Biochemist: The target is UPF0235 protein F4X72_07225, from a Dehalococcoidia bacterium.

Its sequence is: MPTATIEILVQPKASRDRVVTQGGAIKVYVTAVPEKGRANKAVVEVVVRRLGVPKGTVSIVSGERSRMKLLAIEGLSEVEVRRRLGE

The starting nanobody, numbered sequentially along the chain, is: QVQLQESGGGLVQPGGSLRLSCAASGFTINDYSLRWYRQAPGEEREFVAFIFLNSDITNYADSVKGRFTISRDNGKNTLYLQMNSLKPEDTAVYFCVARNEYNNVSWGQGTQVTVSS

Predicted starting complex, target first:
Amino acid sequence: MPTATIEILVQPKASRDRVVTQGGAIKVYVTAVPEKGRANKAVVEVVVRRLGVPKGTVSIVSGERSRMKLLAIEGLSEVEVRRRLGE
Amino acid sequence: QVQLQESGGGLVQPGGSLRLSCAASGFTINDYSLRWYRQAPGEEREFVAFIFLNSDITNYADSVKGRFTISRDNGKNTLYLQMNSLKPEDTAVYFCVARNEYNNVSWGQGTQVTVSS
Repeated sequence: MPTATIEILVQPKASRDRVVTQGGAIKVYVTAVPEKGRANKAVVEVVVRRLGVPKGTVSIVSGERSRMKLLAIEGLSEVEVRRRLGE
Repeated sequence: QVQLQESGGGLVQPGGSLRLSCAASGFTINDYSLRWYRQAPGEEREFVAFIFLNSDITNYADSVKGRFTISRDNGKNTLYLQMNSLKPEDTAVYFCVARNEYNNVSWGQGTQVTVSS
């Protein structure tokens, strides 16, 4: 099964949750604060909802303490992920 | 002050190898995700290879998997692209690109790779 590896840029403490693509970058906005893993949990939940994939298929594989994070998304190719994000 | 400079391009026969270098100044590459792109005349820039921050995590375009290897040498502050089994369709200007967590993006000027048919 394919697994996509996607770099994202995270903005915590945003006014609303959203995912946008901008100049090739995938930006994930979350309302959660960047404390005690709350922003990281929110990032996974927002991406799960936006892509319409099962909750357990999205994980942060690197960059847990950084605004730049690498996600693994099981069951999708990178092309399919970007297509669902409107690229 | 942030600068990327590619080198190592040139003319090579099909089946040959080249190693591209991308030397960074004004920042440490550890804090950046690093990529190679290429652009052939009249075409859009095409993703080639990616290495995530200071990690072992890499990714490649399908067209170059098994032939190209991205790597970094933090001591020399330099990104590399080892290109093996070169084909005429690999002919392009190759660019290195660095991106940090604040979405600051720097591009090199590019280095020409020509694979003769």

Structural biologist: All structures and effects on binding here are computed, not measured.

Biochemist: What does Leu53Ser in the binder do to the strength of the complex?

Structural biologist: It is predicted to weaken it. Leu53, in CDR2, rests against the target's Met68, and with serine no reliable binding pose emerges. A small polar side chain probably cannot replace that hydrophobic contact, so leucine stays.

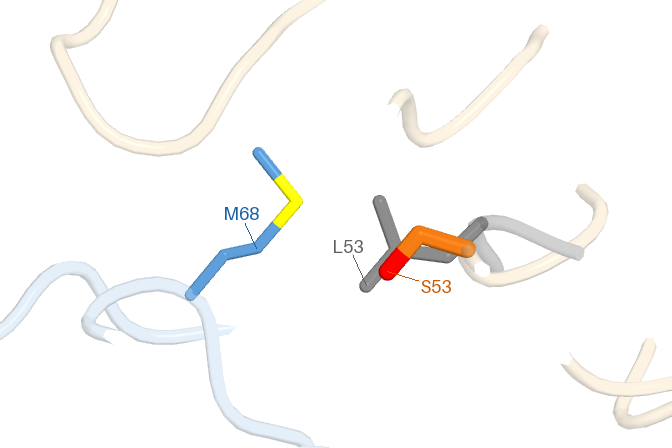
Leu53Ser beside the target's Met68, with the old side chain gray, the new one orange and target residues blue. Each close-up shows one of several predicted models, with close polar atoms joined by dashes; the text goes by what most predictions agree on, which may be fewer bonds.

Biochemist: Would Phe50Met be a step backward?

Structural biologist: No, a predicted step forward, and it is kept. Phe50, in CDR2, lies against the target's Glu7 and Leu70, whereas methionine only grazes Leu70. The contacts don't explain the gain.

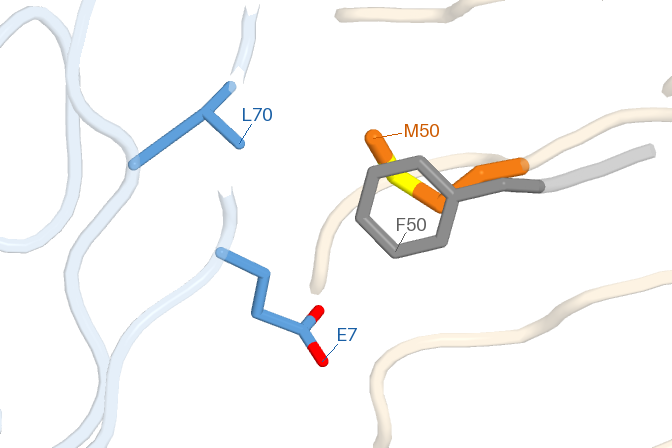
Phe50Met with the target's Glu7 and Leu70.

Biochemist: Would Asn59Thr with Tyr102Trp compromise the binder's hold?

Structural biologist: Unlikely; the hold is expected to tighten, and both carry forward. In CDR2, position 59 trades a hydrogen bond to the target's Glu78 for packing against its Thr5. In CDR3, tryptophan settles against the target's Arg67, which tyrosine only brushed. The broader ring may suit arginine's flat face, though either change could be responsible.

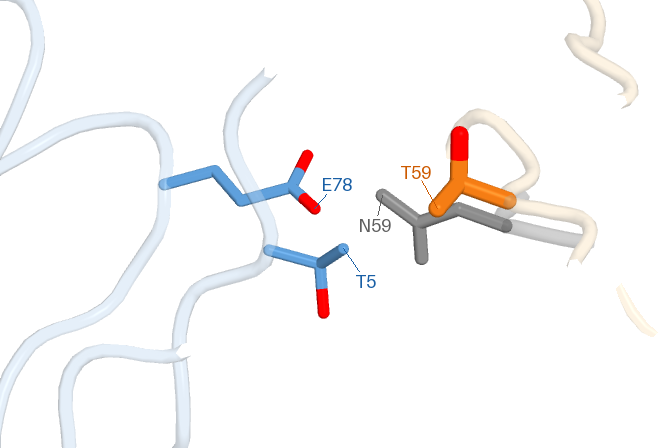
Asn59Thr with the target's Thr5 and Glu78.

Biochemist: Does Met50Phe with Asn103Asp improve affinity?

Structural biologist: Yes, predicted affinity improves, making this the best design so far. Phe50 regains its packing against the target's Glu7 and Leu70. Asp103, in CDR3, keeps the contact with the target's Leu9 and adds a salt bridge to its Lys27, while the binder's Arg99 gains a hydrogen bond to the target's Gly23 backbone. The new charge pair is a plausible cause, but it isn't isolated.

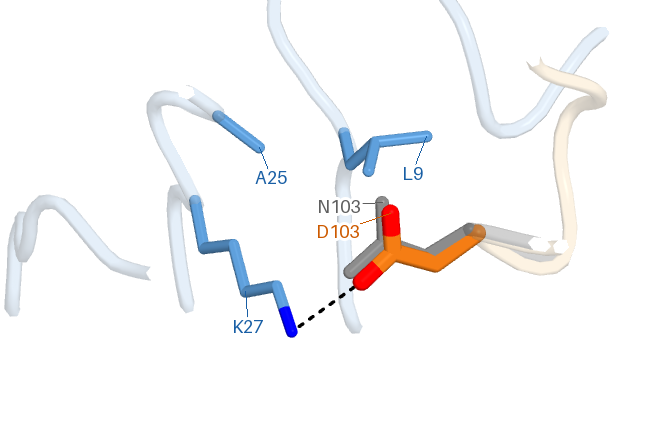
Asn103Asp with the target's Leu9, Ala25 and Lys27.

Biochemist: What do Ser33Arg and Arg35Glu together do to the complex?

Structural biologist: They weaken it greatly in the prediction, leaving no dependable pose. Both CDR1 residues engage the target's Glu7, Ser33 by a hydrogen bond and Arg35 by a salt bridge. Glutamate at 35 would face a like charge, and arginine may be too large for position 33.

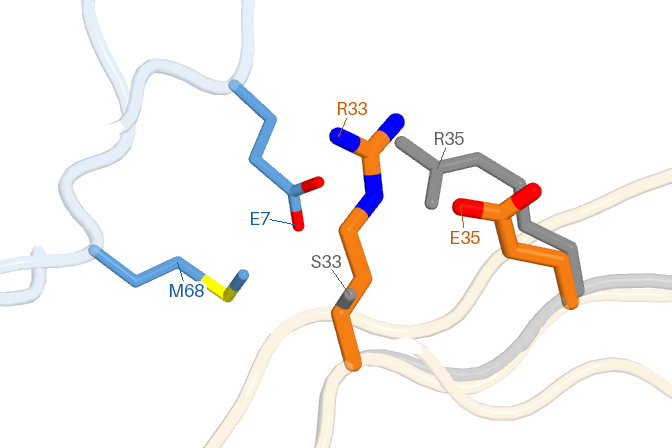
Ser33Arg and Arg35Glu laid onto the earlier design's pose, with the target's Glu7 and Met68.

Biochemist: Would Ser33Lys with Ile57Ser set the binder back?

Structural biologist: Yes, computed binding worsens sharply, and the binder has no clear placement. The changes remove the serine that bonds to the target's Glu7 and the CDR2 isoleucine that covers its Leu70. Lysine could in principle pair with glutamate, so its length or the lost hydrophobic cover may be the trouble.

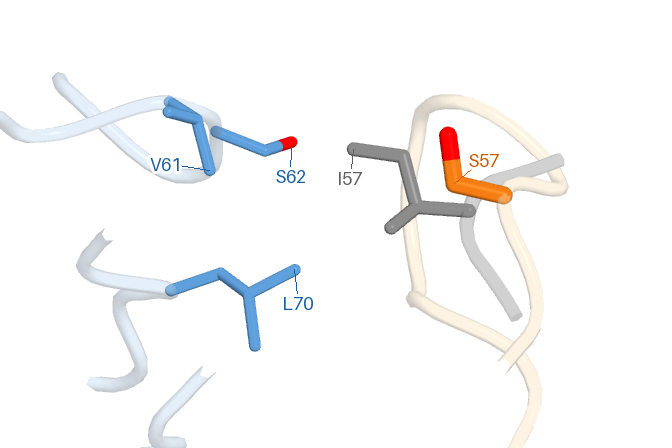
Ile57Ser laid onto the earlier design's pose, with the target's Val61, Ser62 and Leu70.

Biochemist: Would Ser33Tyr with Phe50His loosen the hold?

Structural biologist: Yes, the modelled hold suffers badly, with no trustworthy pose. A large ring replaces the serine bonded to the target's Glu7, and a more polar ring replaces the phenylalanine against its Glu7 and Leu70. This pair alone can't show which matters more.

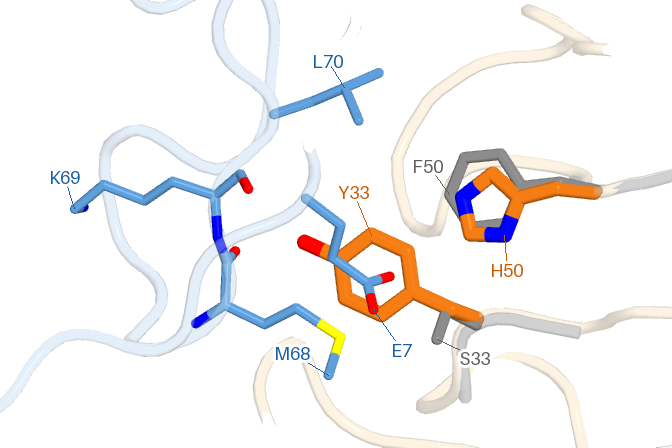
Ser33Tyr and Phe50His laid onto the earlier design's pose, with the target's Glu7, Met68 and Leu70.

Biochemist: Does Ser33Leu alone raise affinity?

Structural biologist: No, predicted affinity drops steeply, and no convincing pose remains. Leucine cannot make serine's hydrogen bond to the target's Glu7, and it probably crowds that charged group with nonpolar bulk.

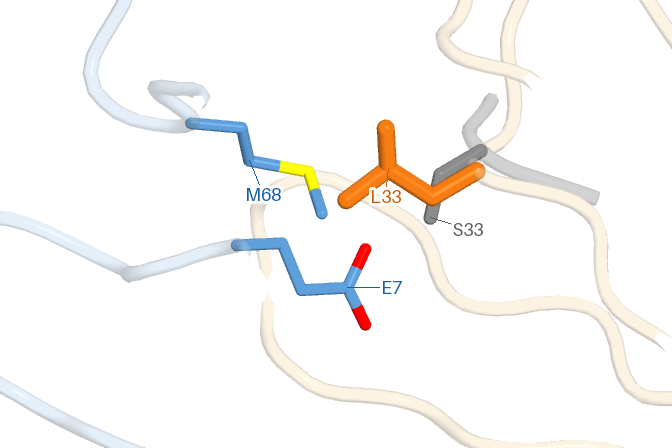
Ser33Leu with the target's Glu7 and Met68.

Biochemist: How does Ser33Tyr by itself affect the complex?

Structural biologist: It is predicted to weaken it severely, again without a settled pose, so this change needs no help from Phe50His to do damage. Tyrosine has a hydroxyl to offer the target's Glu7, but much farther from the backbone, which suggests that serine's small size matters.

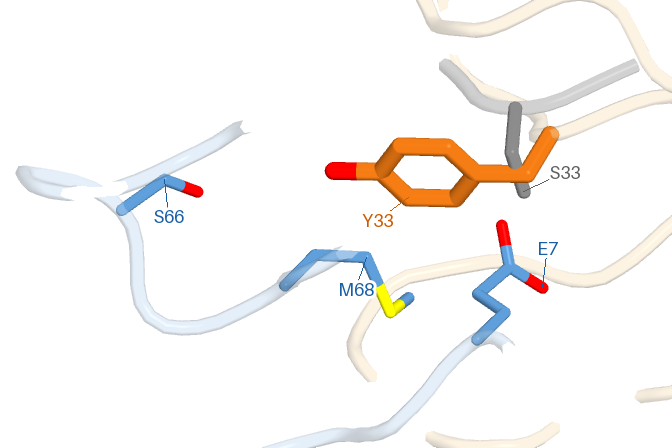
Ser33Tyr with the target's Glu7, Ser66 and Met68.

Biochemist: Would Leu53Tyr with Ile57Val be a step backward?

Structural biologist: Yes, modelled binding worsens. Tyr53 still meets the target's Met68 and Val57 its Leu70, and the binder's Ser33 adds a contact with Met68. With the same partners retained, the contacts offer no clear reason.

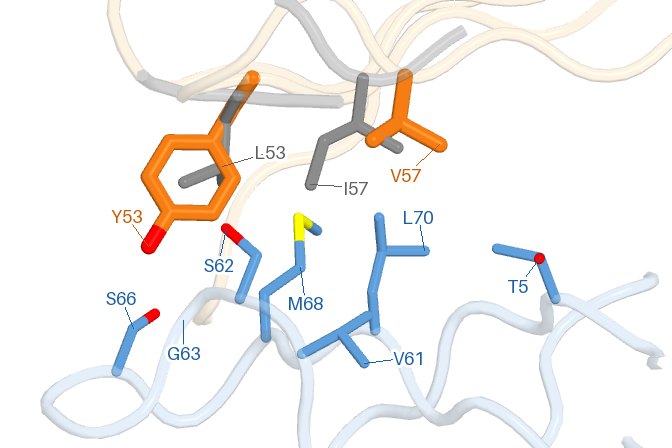
Leu53Tyr and Ile57Val with target residues including Met68 and Leu70.

Biochemist: Is Glu101Asp likely to compromise the hold?

Structural biologist: Yes, a large loss is predicted. Glu101, in CDR3, hydrogen-bonds to the target's Ser66 and Arg67, including the latter's backbone. Aspartate loses those bonds and merely skims the target's Leu9 and Met68. The binder's Trp102 shifts from Arg67 to the target's Gln22, Ala25 and Ile26, and its Arg99 lets go of the target's Gly23 and Met68. The same charge, one carbon shorter, apparently cannot anchor the loop.

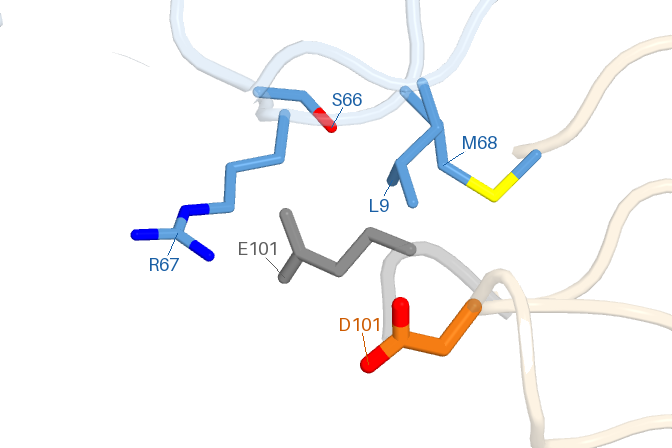
Glu101Asp with the target's Leu9, Ser66, Arg67 and Met68.

Biochemist: Does affinity improve with Trp102Phe and Asp103Asn?

Structural biologist: No, computed affinity drops. The smaller ring hardly reaches the target's Arg67, and neutral asparagine stays against its Leu9 but loses the salt bridge to its Lys27. The binder's Arg99 also loses its bond to the target's Gly23. Any of these losses could contribute.

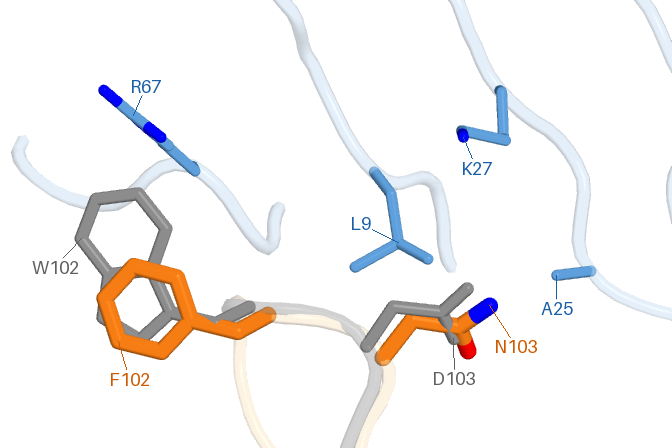
Trp102Phe and Asp103Asn with the target's Leu9, Lys27 and Arg67.

Biochemist: What does Phe50His alone do to the strength of the complex?

Structural biologist: Nothing notable is predicted, so phenylalanine stays. Histidine gives up the target's Leu70 but remains against its Glu7 and adds a hydrogen bond there, while the binder's Ser33 picks up the target's Met68. The gains may offset the lost packing.

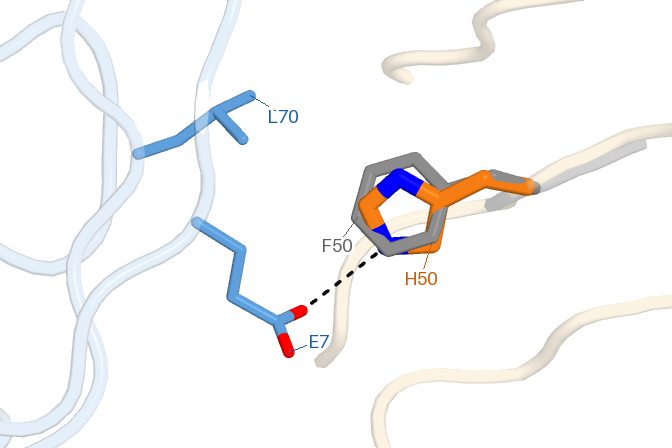
Phe50His with the target's Glu7 and Leu70.

Biochemist: Would Arg99Ile with Asp103Gln be a setback?

Structural biologist: Yes, predicted binding is far worse, with no credible pose. In CDR3, Arg99 bonds to the target's Gly23 backbone and lies against its Met68, while Asp103 pairs with its Lys27. Isoleucine's side chain cannot hydrogen-bond and glutamine has no charge, so the loop may lose two anchors at once.

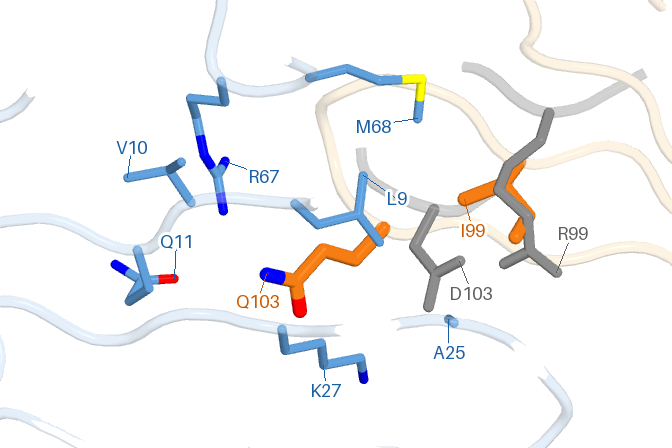
Arg99Ile and Asp103Gln laid onto the earlier design's pose, with target residues including Leu9, Lys27 and Met68.

Biochemist: Would Arg35Asn with Phe50Gly compromise the hold?

Structural biologist: Unlikely; the modelled hold stays about the same, and neither is adopted. Asn35 replaces the salt bridge to the target's Glu7 with a hydrogen bond, and Gly50 makes no lasting contact. New contacts may compensate: the binder's Ser33 and Phe47 meet the target's Met68 and Arg82 respectively, and the binder's Tyr37 bonds to the target's Gly24 backbone.

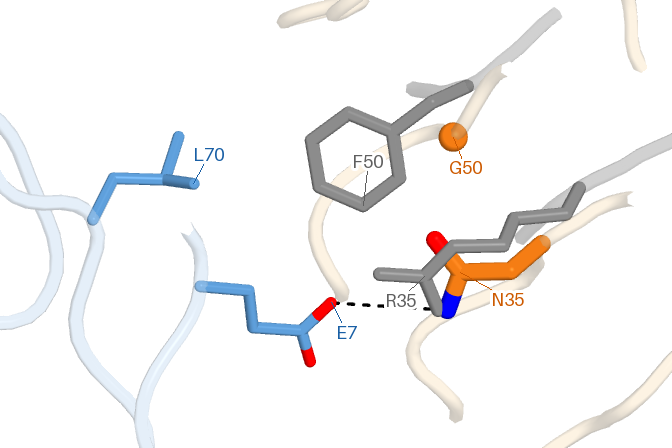
Arg35Asn and Phe50Gly with the target's Glu7 and Leu70.

Biochemist: Does Phe52Tyr improve affinity?

Structural biologist: No, affinity is expected to fall. Phe52, in CDR2, nestles among the target's Glu7, Ser62, Met68, Lys69 and Leu70. Tyrosine adds a hydrogen bond to the Met68 backbone but loses Glu7 and Lys69, perhaps because accommodating the hydroxyl shifts the ring.

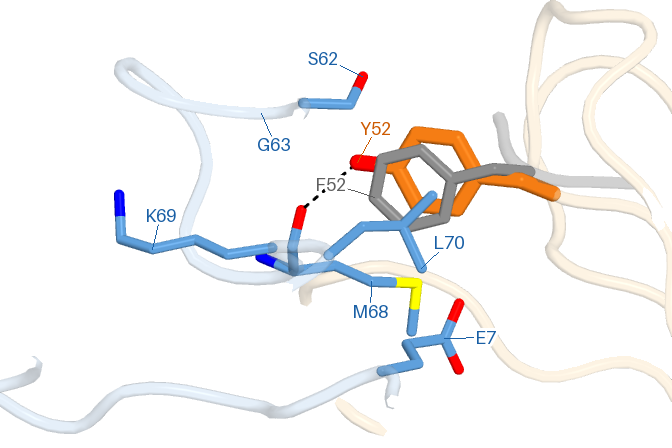
Phe52Tyr with the target's Glu7, Ser62, Met68, Lys69 and Leu70.

Biochemist: What does Leu53Met do to the complex?

Structural biologist: It is predicted to strengthen it, and this variant becomes the best design so far. Methionine keeps the contact with the target's Met68, which the binder's Ser33 now touches too. That extra contact also appears in variants that bring no gain, so a better fit of the flexible, nonpolar chain may be the explanation.

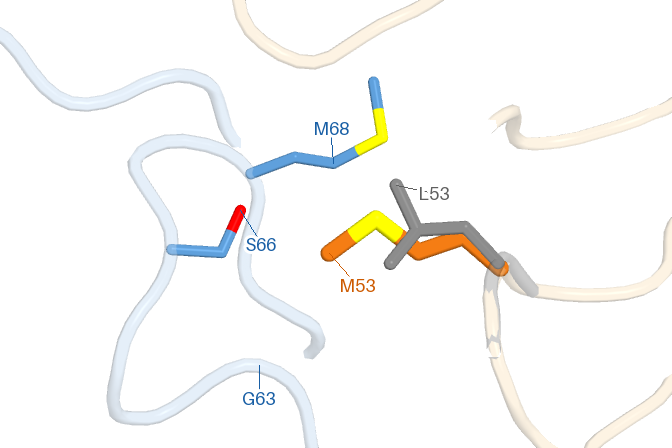
Leu53Met with the target's Gly63, Ser66 and Met68.

Biochemist: Would Phe52Trp with Met53Tyr be a step backward?

Structural biologist: Yes, computed binding worsens. Trp52 keeps phenylalanine's partners and adds a hydrogen bond to the target's Ser62. Tyr53 still meets the target's Met68, but the binder's Arg99 no longer does. Two larger rings may crowd this patch, though their effects can't be separated.

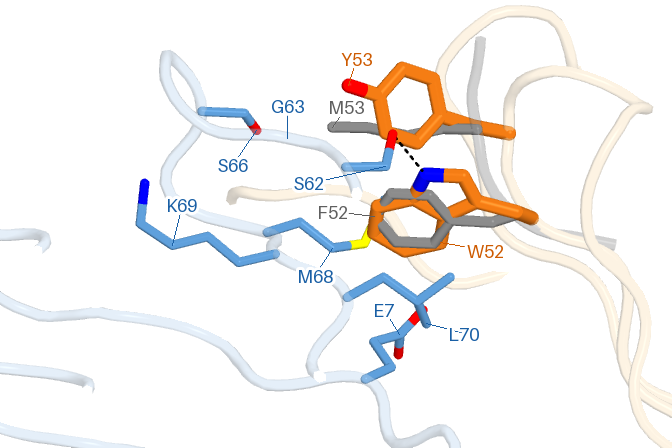
Phe52Trp and Met53Tyr with target residues including Glu7, Ser62, Met68 and Leu70.

Biochemist: Which design is best overall?

Structural biologist: The one carrying Leu53Met, Asn59Thr, Tyr102Trp and Asn103Asp, with position 50 back to phenylalanine. It is predicted to bind far better than the starting nanobody, and its interface is modelled with confidence.

Its sequence is: QVQLQESGGGLVQPGGSLRLSCAASGFTINDYSLRWYRQAPGEEREFVAFIFMNSDITTYADSVKGRFTISRDNGKNTLYLQMNSLKPEDTAVYFCVARNEWDNVSWGQGTQVTVSS

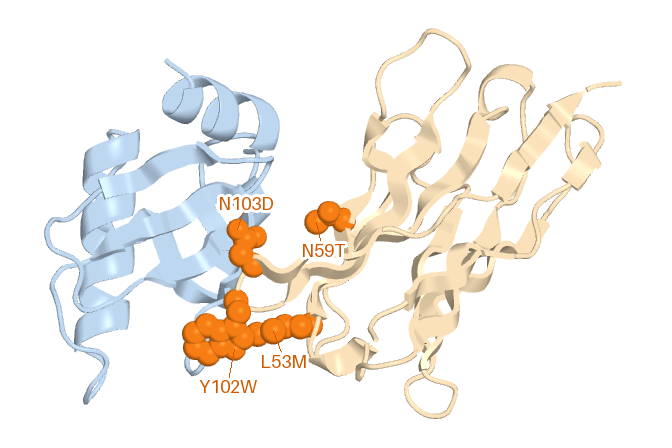
The final complex, with the target pale blue, the binder pale orange and side chains that differ from the start as orange spheres.

Biochemist: What does this target want from a binder?

Structural biologist: The predictions favor a small hydrogen-bonding serine at binder position 33, facing the target's Glu7, and nonpolar packing over the target's Met68 and Leu70 from Phe52, Met53 and Ile57. In CDR3 they favor the full reach of Glu101 toward the target's Ser66 and Arg67. They also favor a broad ring at 102 against the target's Arg67, an acid at 103 beside its Lys27, arginine at 99 by its Gly23 and, in CDR2, threonine at 59 against its Thr5, although those preferences rest on paired changes.

Binder position 50 is more forgiving, and Arg35 can give way to asparagine, at least alongside Gly50. The predictions argue against bulk at 33, serine at 53, a shorter acid at 101 and larger rings around 52 and 53, even when those rings add a hydrogen bond.